# Shaping a nanobody against cysteine dioxygenase

Our target was cysteine dioxygenase, with this sequence: MDQTEVLKPNTLEELIQILHEIFASDKVNIEEVQNIVESYESNPREWMKFAKFDQYRYTRNLVDEGNGKFNLMILCWGEGHGSSIHDHANSHCFLKILQGSLKETLYEWPKKKSNTEMVKKAEGVLKLNQCAYINDSIGLHRVENPSHTETAVSLHLYSPPFGECNTFDQRTGHTNSVKMTFWSKYGERTPFAIAQSQENN

Our starting nanobody, numbered sequentially along its chain, was: QVQLQESGGGLVQAGGSLRLSCAASGSDFSSLSLGWYRQAPGKLRELVAAILGLRRIVYADSVKGRFTISRDNAKNTVYLQMNSLKAEDTAVYYCNAIDLWGLGGDEYWGQGTQVTVSS

This is the structural model for those sequences.
């Protein structure tokens, strides 16, 4: 790319359109995606319809299915909510902050059958509009809302889409396979039949 | 396929400085996660510094404040500036790249360059 012009989405809808164009190609430029996602300036009026919170844990709220090339979703983090240490099922992960902040801790893959505490690789705090990237070659991560007084909202892009990933016990490296379920899709809460699959998380 | 070529190693007096370079070819440099590892005789290869993903810089505790990793995308080159060198920094230094596009752990290594720190 000539670098003489950088696309900047002015709205979430425009961001989604640009992402569809980028991911229609056979090869995707990781730096370009990260830059474009980061350049979207968060506007709550544009994403609040997807931002559905749960009292007990963070939620995953599908925004766009990316025509099978990616999933775009919004995660809502109550005060002190955090994820397990997890992988990304051989997919790209772009994580952008839409509201508040999130702490990301990176971990090395545990040695097979080591049964020892997982090794931290790095950590940092992501702030409003910042976009981080991870895949399985880089390592594993845990994401947490470090605030006990404010909620957080993040935008996640996964390519290719995946329905399962592994979680890891920090103390032992023990691995579990979990199904990834949605709290809501396109602004609407999922029904109980789908919630039955969530019990396997 | 990515090919990596290190240069800049050599013999240096304790307290001195060296700058290692690693030129990359065979893939889009902007999609590479880049790092430097080292291996001393009889020891396991260890991470020295890395640019994880495209932007997250990490250092081993033993080199923090003395070593600096950087990349120049125009020259397809990653650098390791090593200052205040100590005898324990003596090792073969390896350039490492992970092609983020591949996802499947497409990891590449250079041939290594010897750094020897004399007291």
């Amino acid at each position: 790319m000539d670098q003489t012009e950088v696309l900047k989405p002015n709205t979430l809808e425009e961001l989604i359109q640009i992402l569809h164009e980028i991911f229609a190609s056979d090869k995707v430029n990781i730096e370009e995606v990260q830059n474009i996602v980061e350049s979207y300036e968060s506007n709550p009026r544009e994403w609040m319809k997807f931002a559905k919170f749960d009292q007990y844990r963070y939620t995953r709220n599908l925004v766009d299915e990316g025509n099978g090339k990616f999933n775009l979703m919004i995660l809502c983090w109550g005060e002190g909510h955090g994820s397990s240490i997890h992988d990304h099922a051989n997919s790209h992960c772009f994580l952008k902050i839409l509201q508040g902040s999130l702490k990301e801790t990176l971990y090395e893959w545990p040695k097979k059958k080591s049964n020892t505490e997982m090794v931290k690789k790095a950590e940092g705090v992501l702030k409003l509009n910042q976009c981080a990237y991870i895949n399985d070659s880089i390592g594993l991560h845990r994401v947490e809302n470090p605030s006990h007084t404010e909620t957080a909202v993040s935008l996640h892009l996964y390519s290719p889409p995946f329905g399962e990933c592994n979680t890891f016990d920090q103390r032992t490296g023990h691995t579990n396979s979990v199904k990834m379920t949605f709290w809501s899709k396109y602004g609407e809460r999922t029904p109980f039949a789908i919630a039955q699959s969530q019990e396997n998380n | 396929q990515v090919q990596l070529q290190e240069s800049g190693g050599g013999l240096v007096q304790a307290g001195g400085s060296l700058r290692l370079s690693c030129a990359a070819s065979g893939s889009d440099f902007s999609s590479l996660s880049l790092g430097w590892y080292r291996q001393a005789p009889g020891k396991l290869r260890e991470l020295v510094a890395a640019i994880l993903g495209l932007r997250r810089i990490v250092y081993a505790d033993s080199v923090k404040g003395r070593f600096t990793i950087s990349r120049d995308n125009a020259k397809n080159t990653v650098y390791l500036q090593m200052n205040s060198l100590k005898a324990e920094d003596t090792a073969v230094y390896y350039c490492n790249a992970i092609d983020l596009w591949g996802l499947g752990g497409d990891e590449y290594w250079g041939q290594g360059t010897q750094v020897t720190v004399s007291s």

None of these binders was ever made or tested, so every structure and outcome here is a computed prediction.

## 1. Proline in place of Leu103

We began in CDR3, with proline in place of Leu103, and the predicted outcome for target engagement was an improvement. Proline kept leucine's contacts with the target's Ser91 and His92, gave up Asn90 and Asn135, and reached Pro160. Next door, the binder's Gly104 gained a backbone hydrogen bond to target Ser137, so the rigid ring may have steadied a useful loop shape. We carried the proline forward.

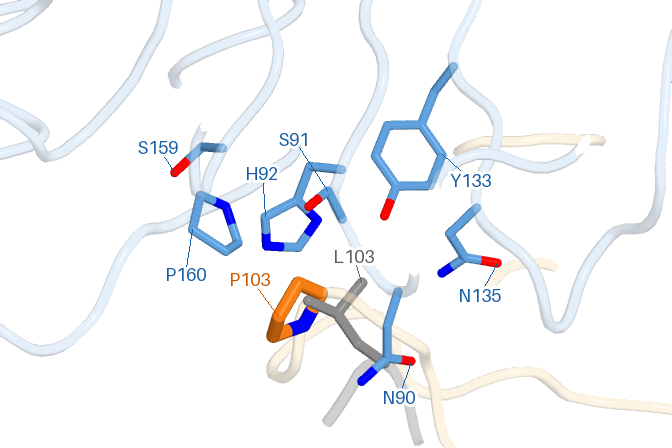
Proline (orange) in place of Leu103 (gray), with target residues in blue, including Ser91, His92 and Pro160. Here and below, any dashes link polar atoms that lie close in one sampled model; a bond that most other predictions lack is treated as absent in the text.

## 2. Lysine in place of Arg55, isoleucine in place of Gly102

Swapped into the best design so far, lysine in place of Arg55 and isoleucine in place of Gly102 boosted predicted binding. In CDR2, lysine preserved arginine's hold on a target helix: packing against Gln34, a hydrogen bond to Asn35 and a salt bridge with Glu38. Isoleucine, like glycine, only grazed the target. Nearby, though, the binder's Trp101 gained contact with target Val28 and Asn29, and its Gly104 formed a backbone hydrogen bond with target Asn90. We kept both mutations, unable to credit either alone.

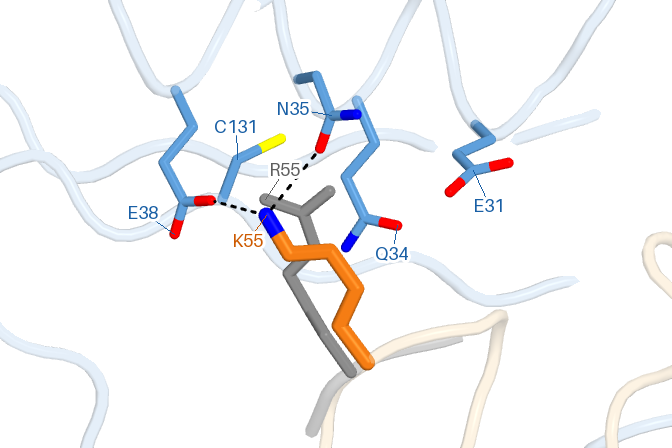
Lysine in place of Arg55, beside the target's Gln34, Asn35 and Glu38.

## 3. Isoleucine in place of Leu52

Next we examined isoleucine in place of Leu52, in CDR2, and predicted binding fell below that of the best design so far. Leucine had only brushed the target's Leu106 and Ile138, while isoleucine settled against both. Closer hydrophobic packing would ordinarily be welcome, so the contacts did not explain this loss. Leucine stayed.

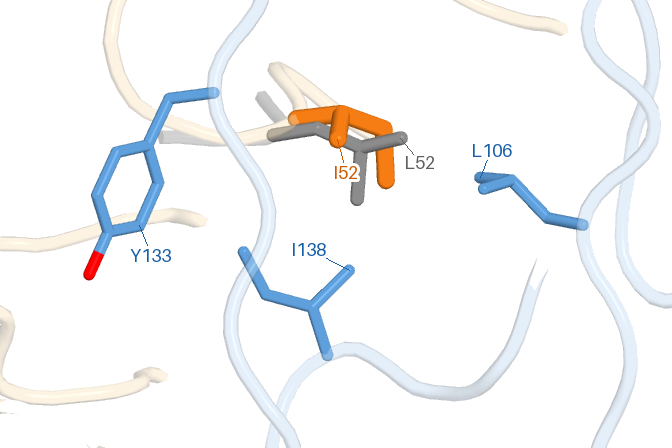
Isoleucine in place of Leu52, with the target's Leu106, Tyr133 and Ile138.

## 4. Aspartate in place of Gly53, glutamine in place of Ile102

Aspartate in place of Gly53, together with glutamine in place of Ile102, left predicted affinity far lower. Glycine had sat lightly by the target's Tyr133 and Ile138; aspartate pressed on Tyr133 and hydrogen-bonded to its backbone and to target Gln34. Glutamine remained peripheral, while the binder's Leu100, Trp101 and Pro103 each lost some earlier packing. Perhaps a charge beside hydrophobic residues cost more than the new bonds repaid, but we could not separate the mutations. Neither was kept.

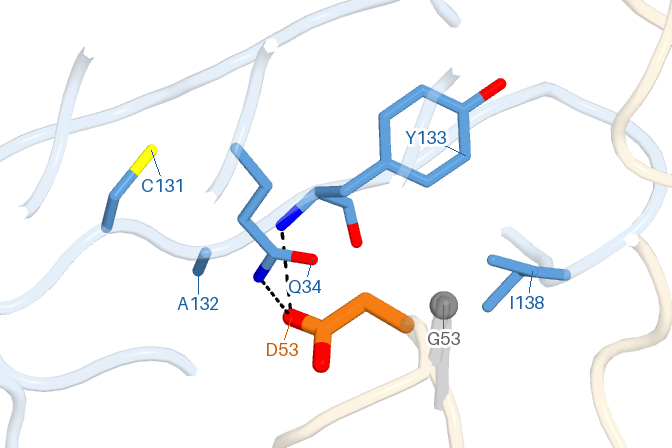
Aspartate in place of Gly53, near the target's Gln34, Tyr133 and Ile138.

## 5. Arginine in place of Gly104

Arginine in place of Gly104 was expected to weaken binding. Consider the trade made in CDR3: arginine gained a salt bridge with the target's Asp136, but glycine's backbone hydrogen bonds to target Asn90 and Ser137 disappeared. Having no side chain probably let glycine bring the loop close enough for those bonds. We stayed with glycine.

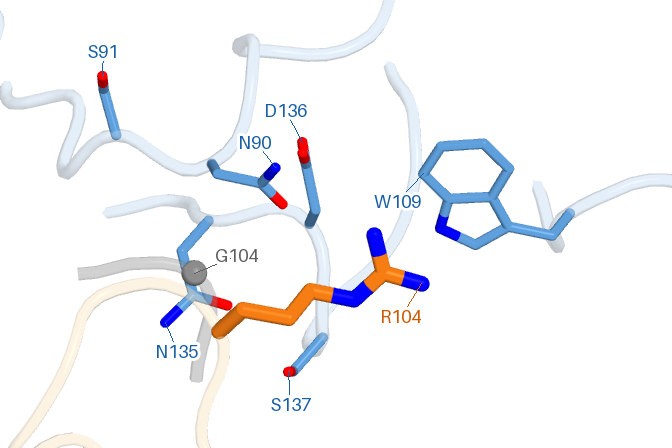
Arginine in place of Gly104, with the target's Asn90, Asp136 and Ser137.

## 6. Tyrosine in place of Ile102, isoleucine in place of Glu107

For tyrosine in place of Ile102 and isoleucine in place of Glu107, both in CDR3, the predicted outcome for engagement was essentially no change. Tyrosine merely skimmed the target's His92 and Asn135, as its predecessor had. The new Ile107 made firmer contact with target Ser137, while the binder's Trp101 slipped off target Val28 and Asn29. Gains and losses may have cancelled, and we adopted neither mutation.

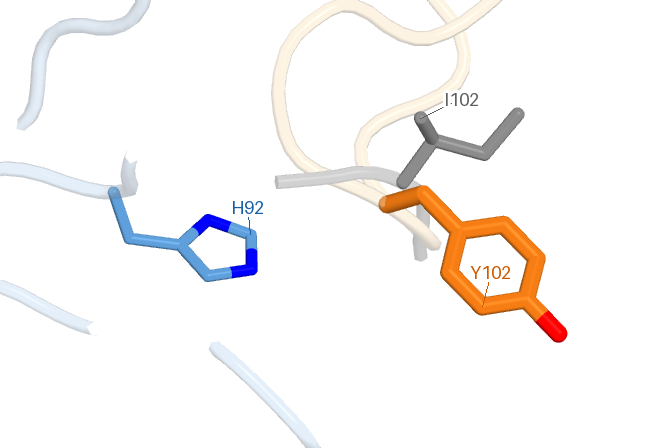
Tyrosine in place of Ile102, beside the target's His92.

## 7. Serine in place of Leu54

Introduced into the best design so far, serine in place of Leu54 severely impaired modelled binding. This CDR2 residue still touched Glu31 on the target helix and even added hydrogen bonds to its Gln34, although the binder's Gly104 lost its bond to target Asn90. A plausible reading is that leucine's nonpolar bulk covered the helix in a way that a small polar group could not replace. Leucine remained.

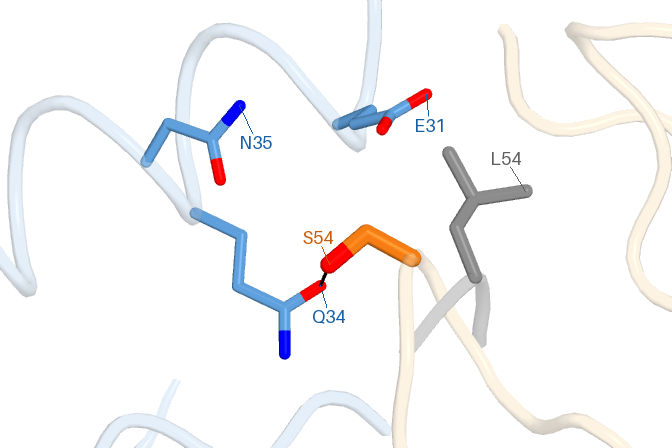
Serine in place of Leu54, with the target's Glu31, Gln34 and Asn35.

## 8. Asparagine in place of Pro103, glutamate in place of Asp106

We then looked at asparagine in place of Pro103 with glutamate in place of Asp106, and the result was a large loss of predicted binding. Proline had rested against the target's Ser91, His92 and Pro160, sharing a backbone hydrogen bond with His92; the binder's Asp106 had hardly reached target Ser137. The variant could not be placed reliably, so we had no new contacts to read. Losing proline's rigidity was a reasonable suspect, but unproven. Both mutations were dropped.

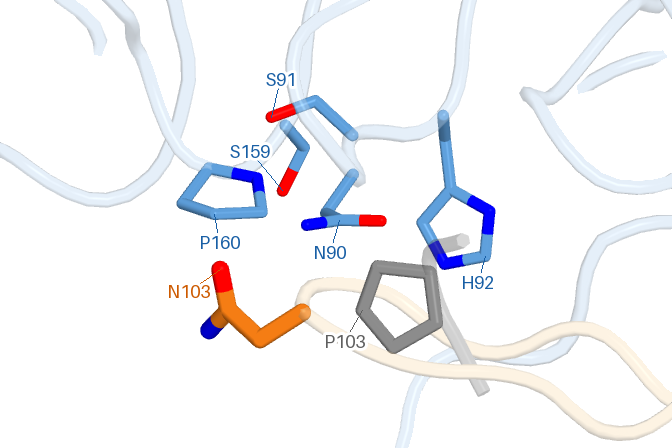
Asparagine in place of Pro103, laid onto the earlier design's pose near the target's Ser91, His92 and Pro160.

## 9. Phenylalanine in place of Ser33, valine in place of Leu54

Phenylalanine in place of Ser33 and valine in place of Leu54 appeared to leave computed affinity much lower. The CDR1 serine had lain at the edge of the target's Ile138, and the leucine against its Glu31. With no trustworthy pose for the variant, we could only speculate about crowding by the ring or the shorter reach of valine. We kept neither.

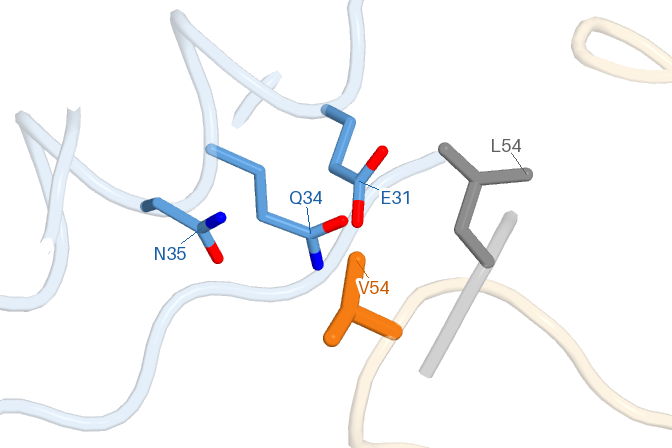
Valine in place of Leu54, overlaid on the earlier design's pose beside the target's Glu31, Gln34 and Asn35.

## 10. Leucine in place of Ser31

Leucine in place of Ser31 was expected to improve binding. Serine had made no lasting contact from this CDR1 position, whereas leucine reached the target's Asn29, in the loop just before the helix. The longer side chain apparently extended the interface without disturbing the rest. It joined Lys55, Ile102 and Pro103 in the best design so far.

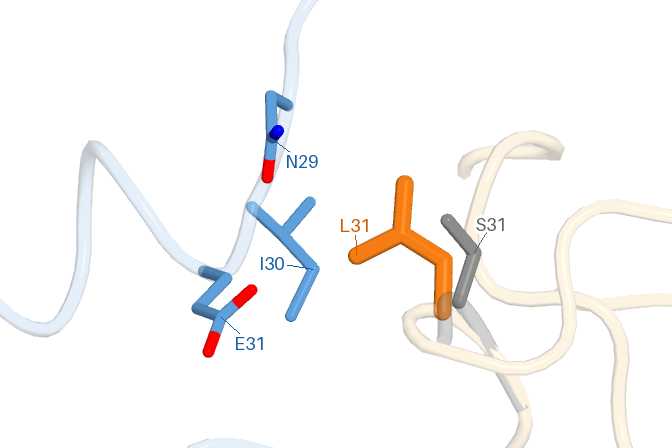
Leucine in place of Ser31, with the target's Asn29, Ile30 and Glu31.

## 11. Phenylalanine in place of Leu54

With phenylalanine in place of Leu54, the computed outcome for engagement was a large loss. The ring lay against the target's Ile30 and Glu31, just as leucine had. But notice what happened around it: the binder's Leu31, Leu52 and Leu100 lost contact with target Asn29, Ile138 and Ile30, respectively. The extra bulk may have nudged those neighbours away. We retained leucine.

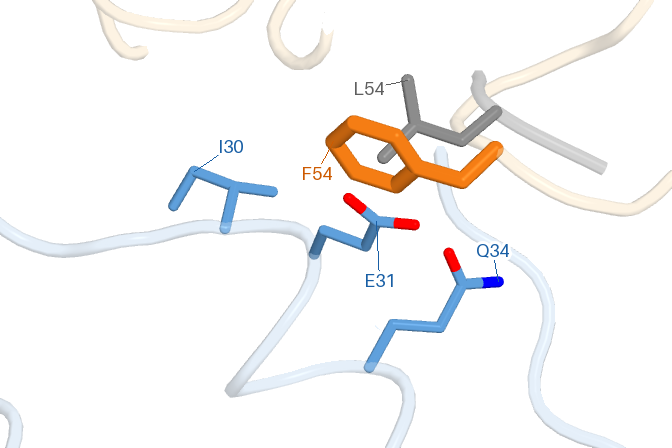
Phenylalanine in place of Leu54, beside the target's Ile30, Glu31 and Gln34.

## 12. Phenylalanine in place of Leu54, arginine in place of Gly104

Swapped in together, phenylalanine in place of Leu54 and arginine in place of Gly104 sharply impaired predicted binding relative to the best design so far. Phenylalanine again met the target's Ile30 and Glu31 while the binder's Leu31 and Leu52 lost their packing. Arginine touched target Asp136, but the backbone bonds to target Asn90 and Ser137 were gone. Neither mutation seemed to repair the other's damage, and both were set aside.

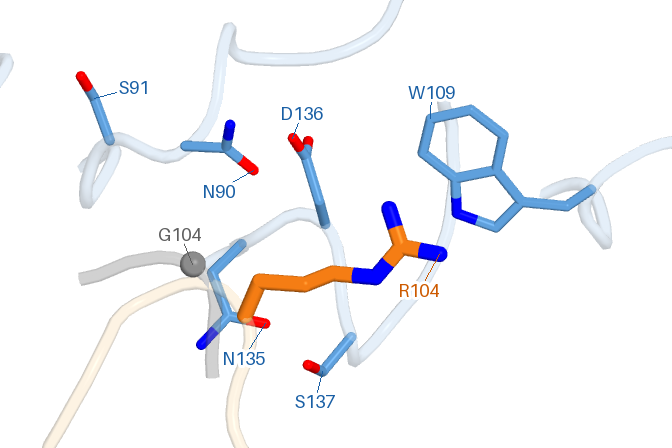
Arginine in place of Gly104, near the target's Asn90, Asn135, Asp136 and Ser137.

## 13. Arginine in place of Gly104, with Leu31 present

This step examined arginine in place of Gly104 alone, now with Leu31 in the binder, and the result was a loss in predicted binding. Arginine leaned on the target's Asp136 without the salt bridge of step 5. Glycine's backbone bonds vanished again, and the binder's Leu31 and Trp101 both let go of target Asn29. That strengthened the inference that this position worked through its backbone, and glycine stayed.

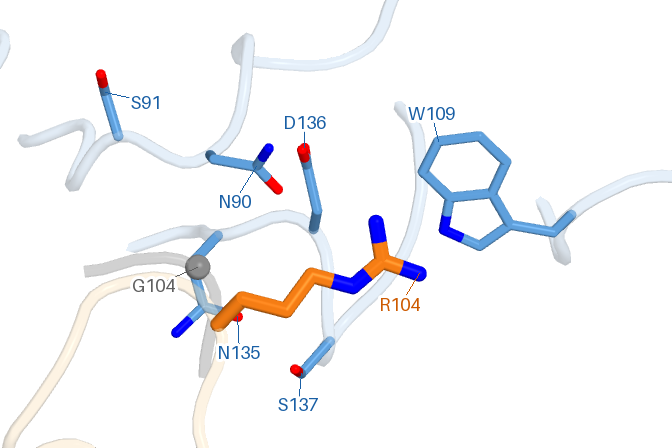
Arginine in place of Gly104, among the target's Asn90, Ser91, Asp136 and Ser137.

## 14. Phenylalanine in place of Leu54, aspartate in place of Trp101

Phenylalanine in place of Leu54 with aspartate in place of Trp101 seemed to leave predicted affinity about where it was. Tryptophan had spread over the target's Lys27, Val28 and Asn29; aspartate instead formed a salt bridge with Lys27. Phenylalanine touched target Gln34 as well as Ile30 and Glu31. Since phenylalanine alone had been so costly in step 11, aspartate appeared to compensate, possibly through that charge pair. We never saw aspartate on its own, and this pair was not carried forward.

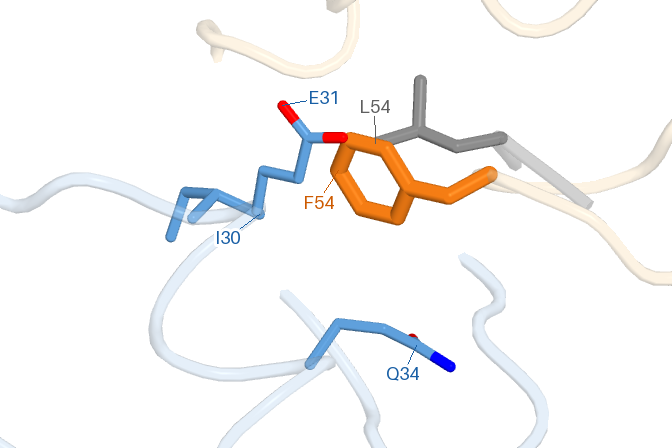
Phenylalanine in place of Leu54, with the target's Ile30, Glu31 and Gln34.

## 15. Isoleucine in place of Leu52, phenylalanine in place of Leu54

Isoleucine in place of Leu52 plus phenylalanine in place of Leu54 was expected to weaken binding greatly. In the best design so far, Leu52 met the target's Ile138, and Leu54 met its Ile30 and Glu31. The variant's placement was too uncertain to interpret, although each mutation had already been unfavorable alone. Both leucines stayed.

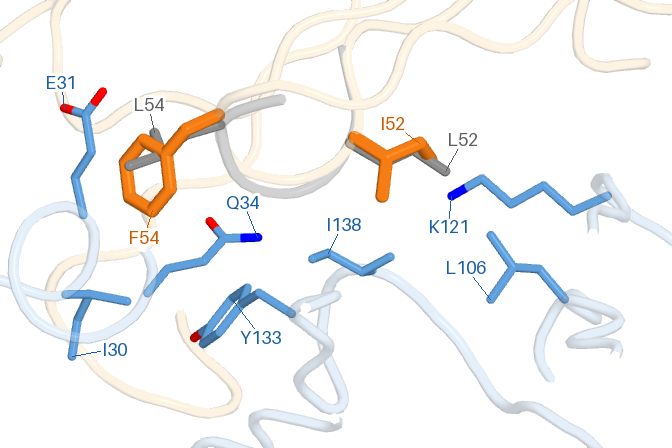
Isoleucine in place of Leu52 and phenylalanine in place of Leu54, with the target's Ile30, Glu31, Leu106 and Ile138.

## 16. Alanine in place of Arg56

For alanine in place of Arg56, the predicted outcome for engagement was no real change. This CDR2 arginine had formed a salt bridge with Glu104 on a target strand, and alanine made no persistent contact at all. Why so little effect? Perhaps the bridge only just repaid the cost of drawing its charges out of water. With nothing gained, arginine remained.

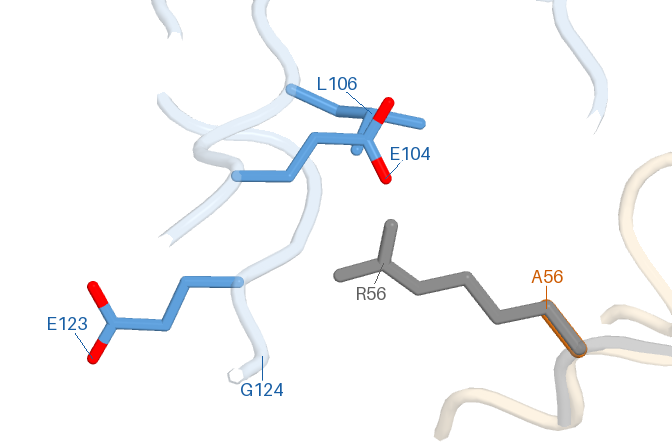
Alanine in place of Arg56, near the target's Glu104, Leu106 and Glu123.

## 17. Aspartate in place of Gly104

Placed in the best design so far, aspartate in place of Gly104 badly impaired computed binding. It touched the target's Asn90 but lost glycine's backbone bonds to that residue and to Ser137, while the binder's Leu52 and Trp101 also lost packing. Side chains of either charge had now removed the same bonds, suggesting that the difficulty lay in space or backbone shape. We kept glycine.

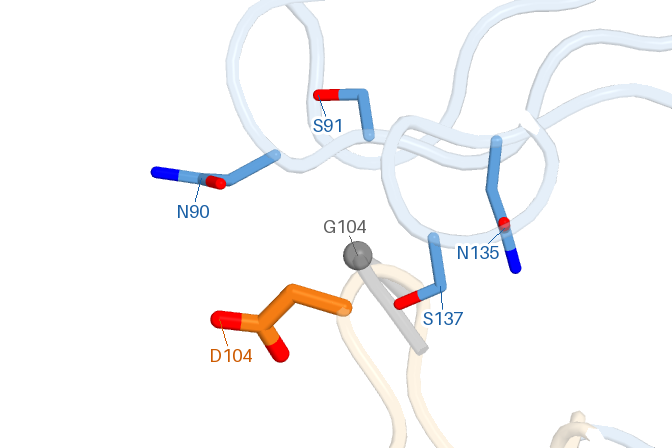
Aspartate in place of Gly104, with the target's Asn90, Asn135 and Ser137.

## What this target wants from a binder

The best design overall came from step 10, and its predicted binding was far better than at the start, with a confidently modelled interface. It carried leucine in place of Ser31, lysine in place of Arg55, isoleucine in place of Gly102 and proline in place of Leu103.

Its sequence was: QVQLQESGGGLVQAGGSLRLSCAASGSDFSLLSLGWYRQAPGKLRELVAAILGLKRIVYADSVKGRFTISRDNAKNTVYLQMNSLKAEDTAVYYCNAIDLWIPGGDEYWGQGTQVTVSS

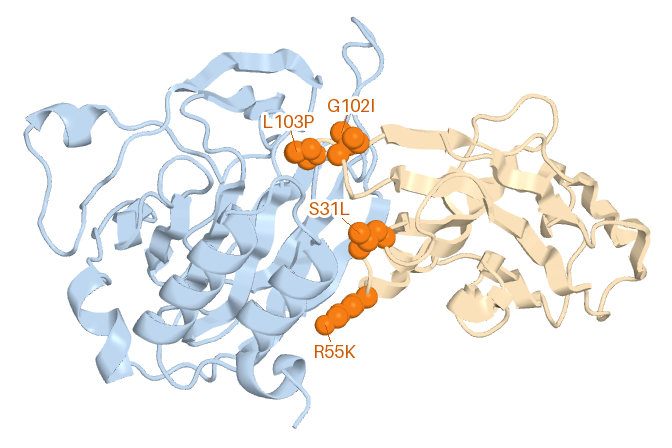
The final complex, with the target pale blue, the binder pale orange and the side chains that differ from the start as orange spheres.

So what should we take away? In CDR3, the predictions favored a rigid proline at 103 against the target's Ser91, His92 and Pro160, followed by glycine at 104, whose backbone bonded to target Asn90 and Ser137. The binder's Ile98, Leu100, Trp101 and Gly105 added supporting contacts, though none was varied alone.

Along the target helix and the loop before it, the predictions favored medium-sized nonpolar side chains, with leucines at binder positions 31 and 54. A positive residue at 55 paired with target Glu38, and leucine was preferred to isoleucine at 52, beside target Ile138. The salt bridge from the binder's Arg56 appeared dispensable.

The predictions argued against charged side chains at binder position 104, and against serine or phenylalanine at 54, where the ring was tolerated only alongside aspartate at 101. Above all, they favored adding contact at the edge of the interface while preserving the backbone hydrogen bonds and packing already in place.